The starting design is a nanobody modelled against a MerR family transcriptional regulator from Gammaproteobacteria, with its CDR loops gathered at the end of a target helix. Every structure and binding effect here comes from computation rather than measurement.

Target: MQSNTDLYQLNSHLISFTQICDCCELPATTLAEMLDYGVIAPSAMTITEHEALYEAECIQKVRKAARLCRDLEVNIAGAALALDLLDEINTLRERLLIVE

Starting binder: EVQLVESGGGLVQAGGSLRLSCAASGFTGDIRRAYWYRQAPGKEREWVAAIYLLGRTKYADSVKGRFTISRDNSKNTVYLQMNSLKPEDTAVYYCNVVIRDDGGYTVSYWGQGTQVTVSS

Computed backbone of the complex, before any changes:
């Protein structure tokens, strides 16, 4: 992918906790639990409002966690673990592609 | 009243190490997660590291492999071990601790910050 793509522009803006809840149609308590188990990590913080900001890509991870809970009947802790393992698998696959 | 006290900052030469501590007191409830942020002069406050329930940790790309966040639940203390320090790591470091009280309310608290200066 060449530099300066529209995809980078669309995926680099910052969003708030409330915006994630709205976009993912989740109760605040559910998203708070996802944060407690590390489904997503903040990118920045507003000093004035003491509010963490997240990359928009976090929406995809939150939706995937919710889908795992619904489809596999795991709790949020289990979904967070599954996401971590999938990330590790992807990292290892990338390393194998480089070796080949 | 709730207080977070950071300590362990200071002046260090590039390549050196520092260990920051964030001691939390004056609250009831459990620490659910904790973060370290940093703010360099003229820049926005940026996230550095996080520790979550079950001891899971995450790091900003700029510090992976050099910094380690940890916690001691018995002391309500969060640590940041900083190794292989670079001048670019110079900043005021802030801890942010998130608790959930017995009533189910989530509240976050901030320390006052500790200066880390890395000389070349």
């Amino acid at each position: 992918m060449q530099s300066n793509t529209d995809l980078y522009q669309l995926n680099s803006h910052l969003i708030s906790f409330t915006q994630i809840c709205d976009c993912c149609e989740l109760p605040a308590t559910t998203l708070a639990e996802m944060l407690d188990y590390g489904v997503i990590a903040p990118s920045a913080m507003t000093i004035t409002e003491h509010e963490a900001l997240y990359e928009a890509e976090c929406i995809q991870k939150v939706r995937k966690a919710a889908r795992l809970c619904r489809d596999l009947e795991v709790n949020i802790a289990g979904a967070a673990l599954a996401l971590d393992l999938l990330d590790e698998i992807n990292t290892l696959r990338e390393r194998l592609l480089i070796v080949e | 009243e709730v207080q977070l006290v950071e300590s362990g900052g200071g002046l260090v030469q590039a390549g050196g190490s520092l260990r920051l501590s964030c001691a939390a007191s004056g609250f009831t409830g459990d620490i659910r997660r904790a973060y370290w942020y940093r703010q360099a002069p003229g820049k926005e406050r940026e996230w550095v590291a996080a520790i979550y329930l079950l001891g899971r940790t995450k790091y900003a790309d700029s510090v992976k492999g050099r910094f380690t966040i940890s916690r001691d639940n018995s002391k309500n203390t969060v640590y940041l071990q900083m190794n292989s320090l670079k001048p670019e790591d110079t900043a005021v470091y802030y801890c942010n601790v998130v608790i959930r009280d017995d009533g189910g309310y989530t509240v976050s608290y901030w320390g006052q910050g500790t200066q880390v200066t890395v000389s070349s």

Numbering is sequential along each chain, not by antibody convention. Binder Arg32, Arg33 and Arg100 surround target Asp36, while CDR2 covers target Tyr37 and reaches Asp84. Binder Tyr35 and Trp47 rest on target Pro42. Mutations always belong to the binder and are made on the incumbent, the best design so far.

## Mutant 1

What follows from changing tyrosine 52 to phenylalanine, glycine 55 to aspartate and arginine 100 to leucine? Tyr52 covers target Leu35 through Gly38, Gly55 has no lasting contact, and Arg100 pairs with target Asp36.

Prediction: Affinity is expected to stay level, so the incumbent remains. Phe52 keeps most ring contacts, while Asp55 and Leu100 sit free, suggesting that the hydroxyl and this salt bridge are dispensable.

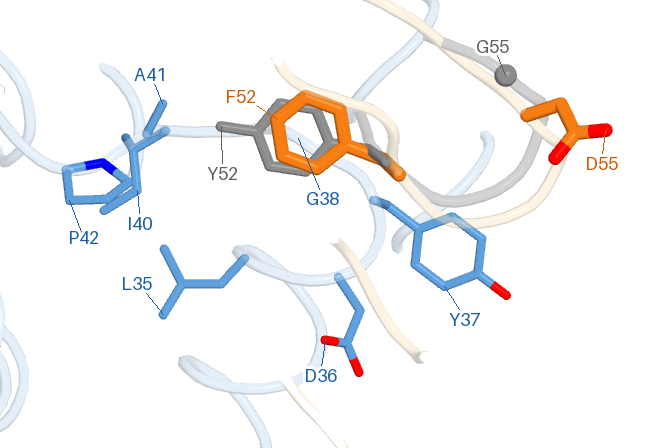
Phe52 and Asp55 (orange) replace the old residues (gray) near target Leu35 through Gly38 (blue). Here and below, any dashes link polar atoms that lie close in one sampled model; the text follows the consensus of the predictions, so the two can differ.

## Mutant 2

What about arginine 32 to proline, tyrosine 35 to methionine and tyrosine 52 to glycine? The originals touch target Asp36, Pro42 and Leu35 through Gly38, respectively.

Prediction: A large predicted loss, with no reliable placement. Removing a charge and two rings may leave too little to anchor the binder.

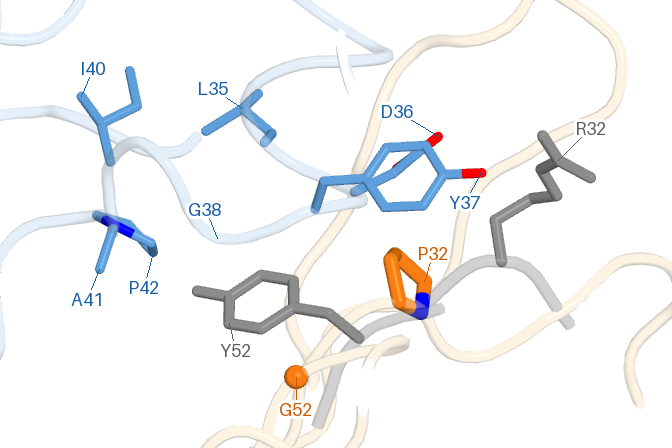
Mutations to Gly52 and Pro32, with target Asp36 and Tyr37.

## Mutant 3

Arg32 pairs with target Asp36, and Leu54 touches target Tyr37. How do arginine 32 to histidine and leucine 54 to isoleucine fare?

Prediction: They are expected to reduce affinity sharply. The pose is uncertain, but short, mostly neutral histidine probably replaces arginine poorly, and isoleucine may pack differently.

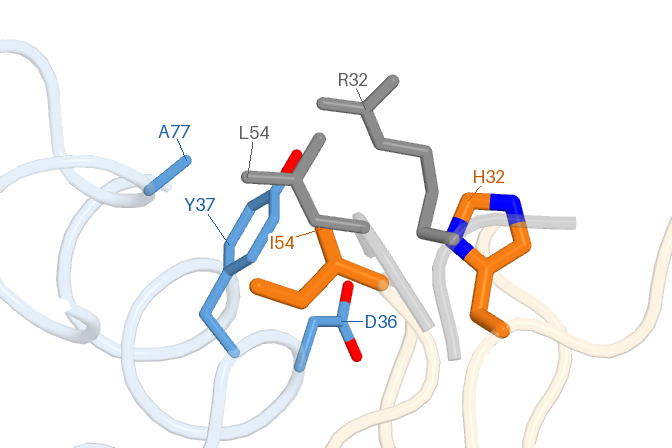
Mutations to Ile54 and His32, with target Asp36 and Tyr37.

## Mutant 4

What comes of arginine 33 to tyrosine, leucine 53 to tyrosine and asparagine 96 to leucine? Arg33 pairs with target Asp36, Leu53 bonds to its backbone, and Asn96 lacks a target partner.

Prediction: A steep predicted loss, without a dependable pose. Lost charge and added bulk could both contribute.

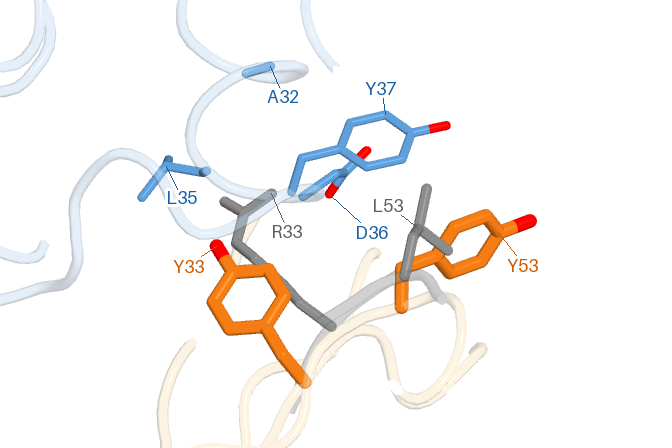
Mutations to Tyr33 and Tyr53, with target Leu35 through Tyr37.

## Mutant 5

Arg32 and Tyr52 both touch target Asp36. What happens with arginine 32 to lysine and tyrosine 52 to glutamine?

Prediction: Expected affinity falls greatly, and no clear pose emerges. Keeping the charge is apparently insufficient when arginine's shape and the ring go together.

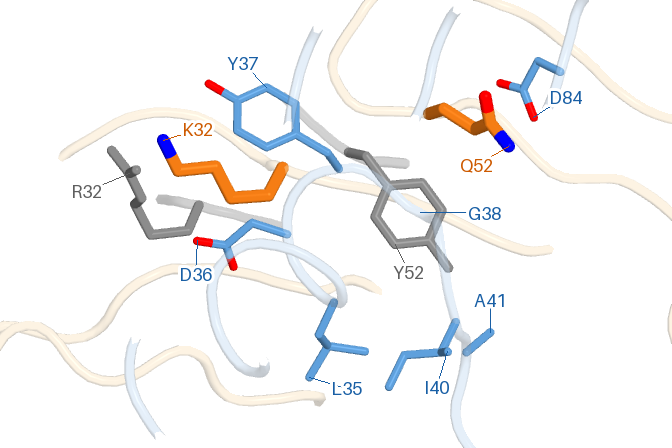
Mutations to Gln52 and Lys32, with target Leu35 through Gly38.

## Mutant 6

How about tyrosine 52 to proline and arginine 100 to methionine, replacing two contacts with target Asp36?

Prediction: This is expected to reduce affinity. The binder shifts, Pro52 touches only target Tyr37, and Met100 finds no partner. Since mutant 1 tolerates losing Arg100, the missing aromatic ring is the likelier cause.

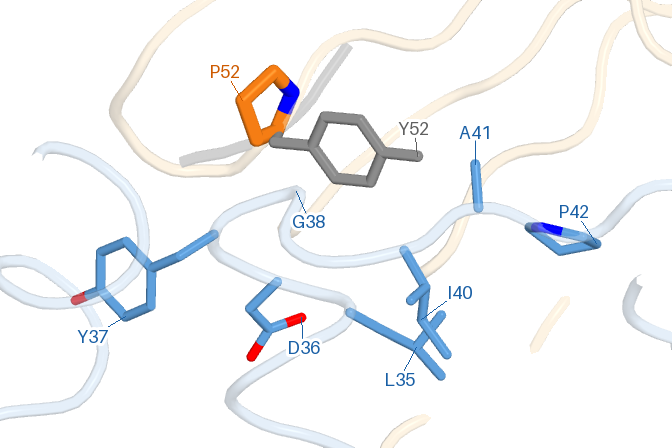
The mutation to Pro52, with target Leu35 through Gly38.

## Mutant 7

Leu53 and Leu54 lie against target Tyr37, and Arg56 pairs with target Asp84. What do leucine 53 to alanine, leucine 54 to isoleucine and arginine 56 to phenylalanine do?

Prediction: They bring a large predicted loss and an unresolved pose, plausibly because CDR2 gives up both packing and a salt bridge.

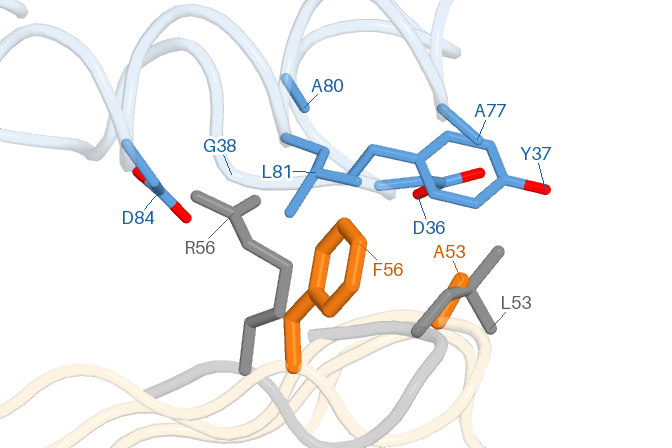
Mutations to Phe56 and Ala53, with target Tyr37 and Asp84.

## Mutant 8

Arg33 and Tyr52 both meet target Leu35 and Asp36. What follows arginine 33 to asparagine and tyrosine 52 to lysine?

Prediction: The pair is expected to reduce affinity severely. No trustworthy pose results, and lysine seemingly cannot replace the lost arginine and ring.

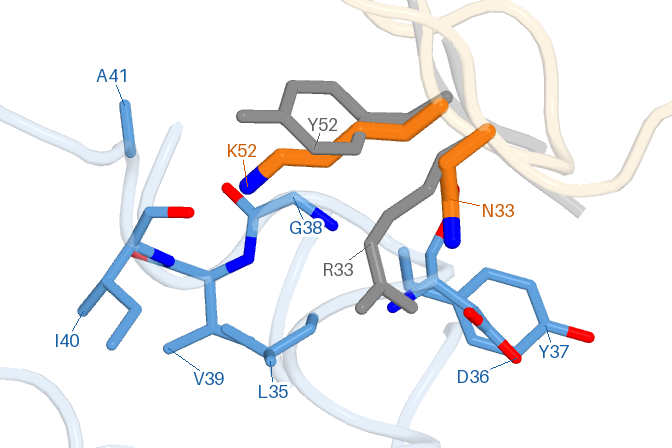
Mutations to Lys52 and Asn33, overlaid on the incumbent's pose beside target Leu35 and Asp36.

## Mutant 9

What about tyrosine 52 to phenylalanine with glycine 104 to serine? Tyr52 covers target Leu35 through Gly38, while Gly104 has no stable contact.

Prediction: A predicted gain makes this the incumbent. Phe52 covers target Asp36 through Gly38, and Ser104 sits free. Binder Tyr105 and Thr106 now reach target Ala32 and Phe17, respectively, while binder Arg100 loses its salt bridge. CDR3 may be resettling, though neither mutation is tested alone.

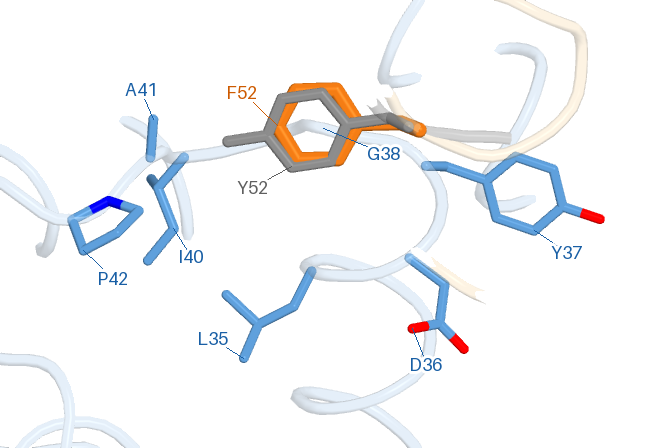
The mutation to Phe52, with target Leu35 through Gly38.

## Mutant 10

Leu53 touches target Asp36 and Tyr37, and Arg56 pairs with target Asp84. How do leucine 53 to asparagine and arginine 56 to proline fare?

Prediction: The predicted loss is large. In a shifted pose, Asn53 keeps the backbone bond and adds a hydrogen bond to target Tyr37, but Pro56 only grazes target Asp84. The new bond probably cannot repay the lost salt bridge.

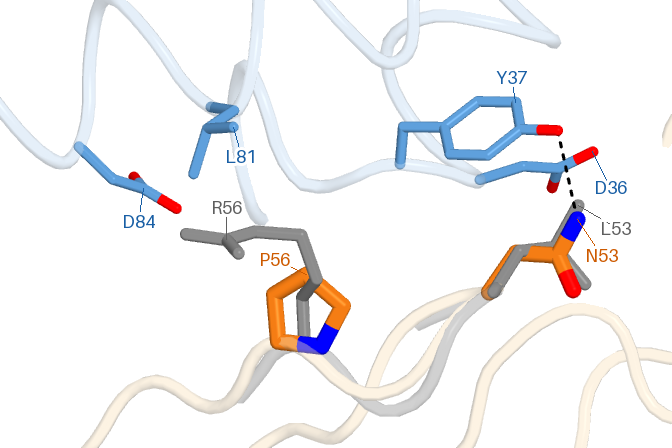
Mutations to Asn53 and Pro56, with target Tyr37 and Asp84.

## Mutant 11

What results from alanine 34 to methionine, glycine 55 to aspartate and threonine 106 to tyrosine? Only Thr106 consistently touches the target, at Phe17.

Prediction: The trio is expected to enhance affinity and is carried forward. Tyr106 lies against target Ala32 and hydrogen-bonds to Asp36, while binder Phe52 gains target Leu35. Tyrosine's reach and hydroxyl may help, though Met34 and Asp55 could act indirectly.

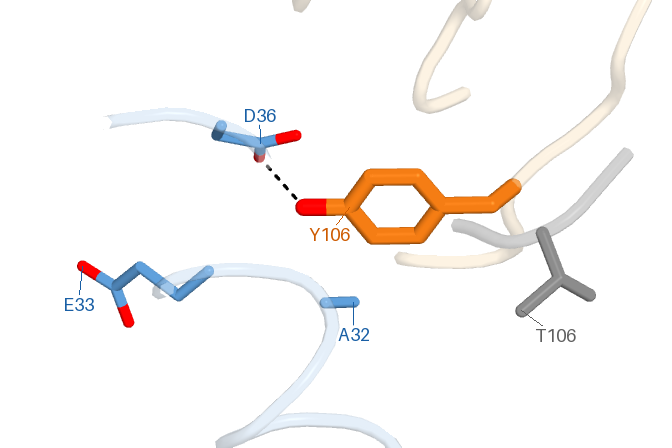
The mutation to Tyr106 near target Ala32 and Asp36, with the old binder overlaid on the new pose.

## Mutant 12

What about arginine 32 to threonine, leucine 53 to alanine and arginine 56 to tyrosine? The first two contact target Asp36, while Arg56 now meets target Tyr37, Ala80 and Asp84.

Prediction: A heavy predicted loss, with no settled pose. Removing salt bridges to both aspartates is a plausible cause.

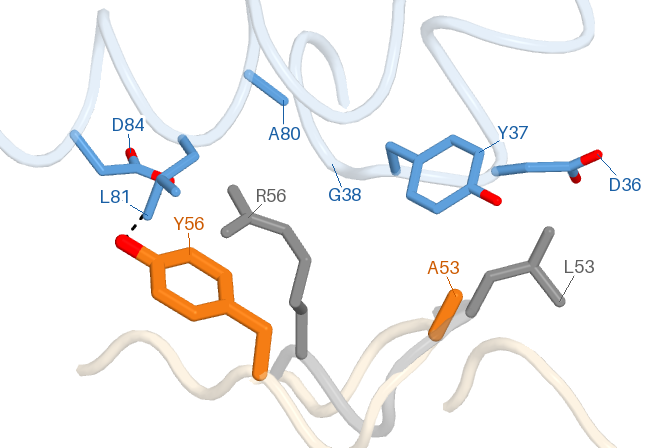
Mutations to Tyr56 and Ala53, with target Tyr37 and Asp84.

## Mutant 13

Phe52 and Leu53 both cover target Asp36 and Tyr37. What do phenylalanine 52 to threonine and leucine 53 to tyrosine do?

Prediction: They are expected to reduce affinity greatly. Both new residues hydrogen-bond to the target's Asp36 backbone, and the framework gains bonds to target Ser43 and Met45. These apparently cannot offset lost packing at 52 or extra bulk at 53.

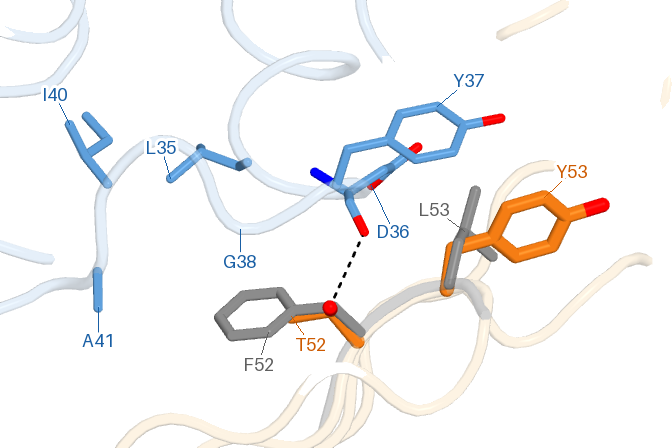
Mutations to Thr52 and Tyr53, with target Asp36 and Tyr37.

## Mutant 14

Arg33 and Tyr106 both engage target Asp36. What follows arginine 33 to lysine and tyrosine 106 to alanine?

Prediction: Expected affinity drops steeply. The binder moves, Lys33 pairs with target Asp36 and Glu49, and Ala106 hardly reaches the target. Binder Trp47 leaves target Ala41 and Pro42, suggesting that charge pairing alone cannot hold the pose.

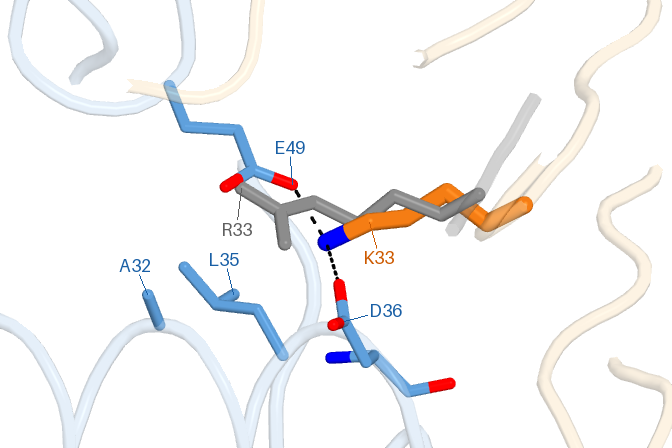
The mutation to Lys33, with target Asp36 and Glu49.

## Mutant 15

How do arginine 32 to leucine and arginine 56 to valine fare? These arginines pair with target Asp36 and Asp84, respectively.

Prediction: A large predicted loss, without a credible placement, probably because hydrocarbon side chains cannot satisfy either carboxylate.

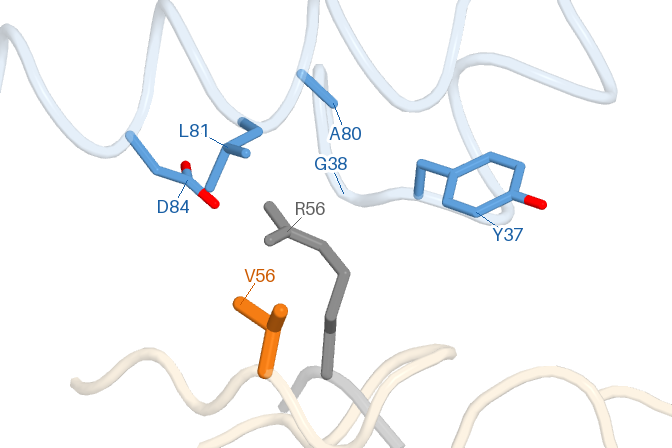
The mutation to Val56, with target Tyr37, Ala80 and Asp84.

## Mutant 16

What comes of arginine 100 to leucine and tyrosine 105 to serine? Neither original now holds a target contact.

Prediction: The pair is expected to enhance affinity, giving a new incumbent. Both positions remain free, while binder Arg45 gains a backbone bond to target Met45. Direct contacts at the mutated sites do not explain the gain.

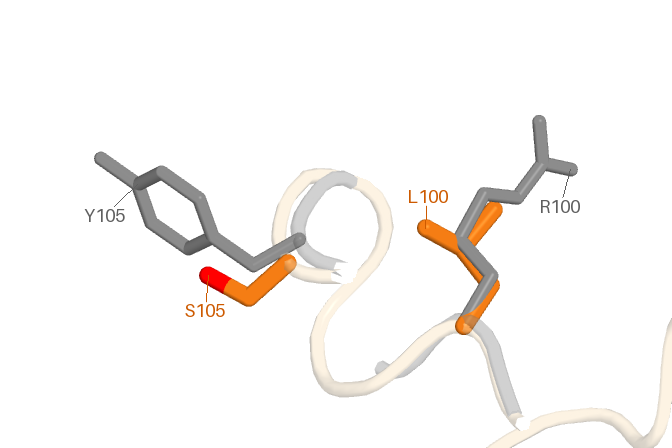
Mutations to Leu100 and Ser105, with no target residue near enough to draw.

## Mutant 17

Arg33 pairs with target Asp36, and Leu53 touches target Asp36 and Tyr37. What about arginine 33 to valine and leucine 53 to lysine?

Prediction: A major predicted loss. Lys53 keeps leucine's contacts, but Val33 touches only target Leu35, and the shifted binder loses its bond to target Met45. The missing salt bridge likely contributes.

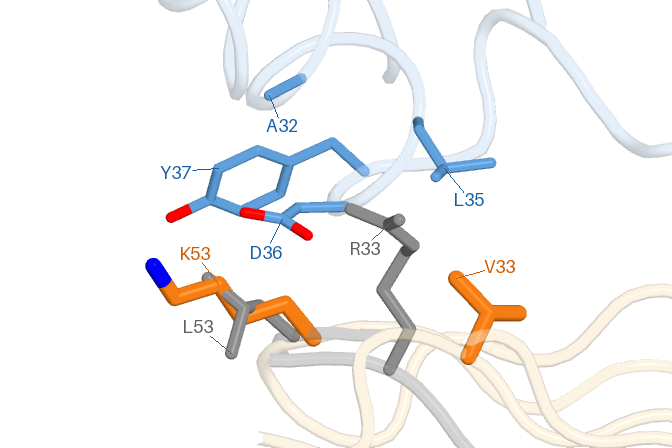
Mutations to Lys53 and Val33, with target Leu35 through Tyr37.

## What the target wants

Mutant 16 is the best overall, with a large predicted gain over the start. It carries Met34, Phe52, Asp55, Leu100, Ser104, Ser105 and Tyr106.

Final binder: EVQLVESGGGLVQAGGSLRLSCAASGFTGDIRRMYWYRQAPGKEREWVAAIFLLDRTKYADSVKGRFTISRDNSKNTVYLQMNSLKPEDTAVYYCNVVILDDGSSYVSYWGQGTQVTVSS

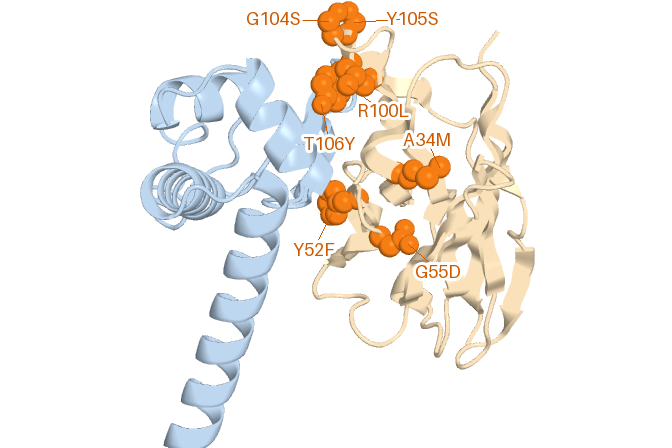
The final complex, with the target pale blue, the binder pale orange and mutated side chains as orange spheres.

The predictions favor binder arginines at 32 and 33 for target Asp36, and at 56 for target Asp84. They favor an aromatic ring at 52 and leucines at 53 and 54 around target Tyr37, plus tyrosine at 106 to bond with target Asp36. Binder Tyr35, Tyr37, Arg45, Trp47 and Trp110 extend the interface along target Ala41 to Met45 through packing and backbone bonds.

Binder positions 34, 55, 100, 104 and 105 appear to allow change. The models argue against replacing the three anchoring arginines, even with lysine, or trading ring packing for extra hydrogen bonds. Because every mutant combines mutations, each single-position preference remains an inference.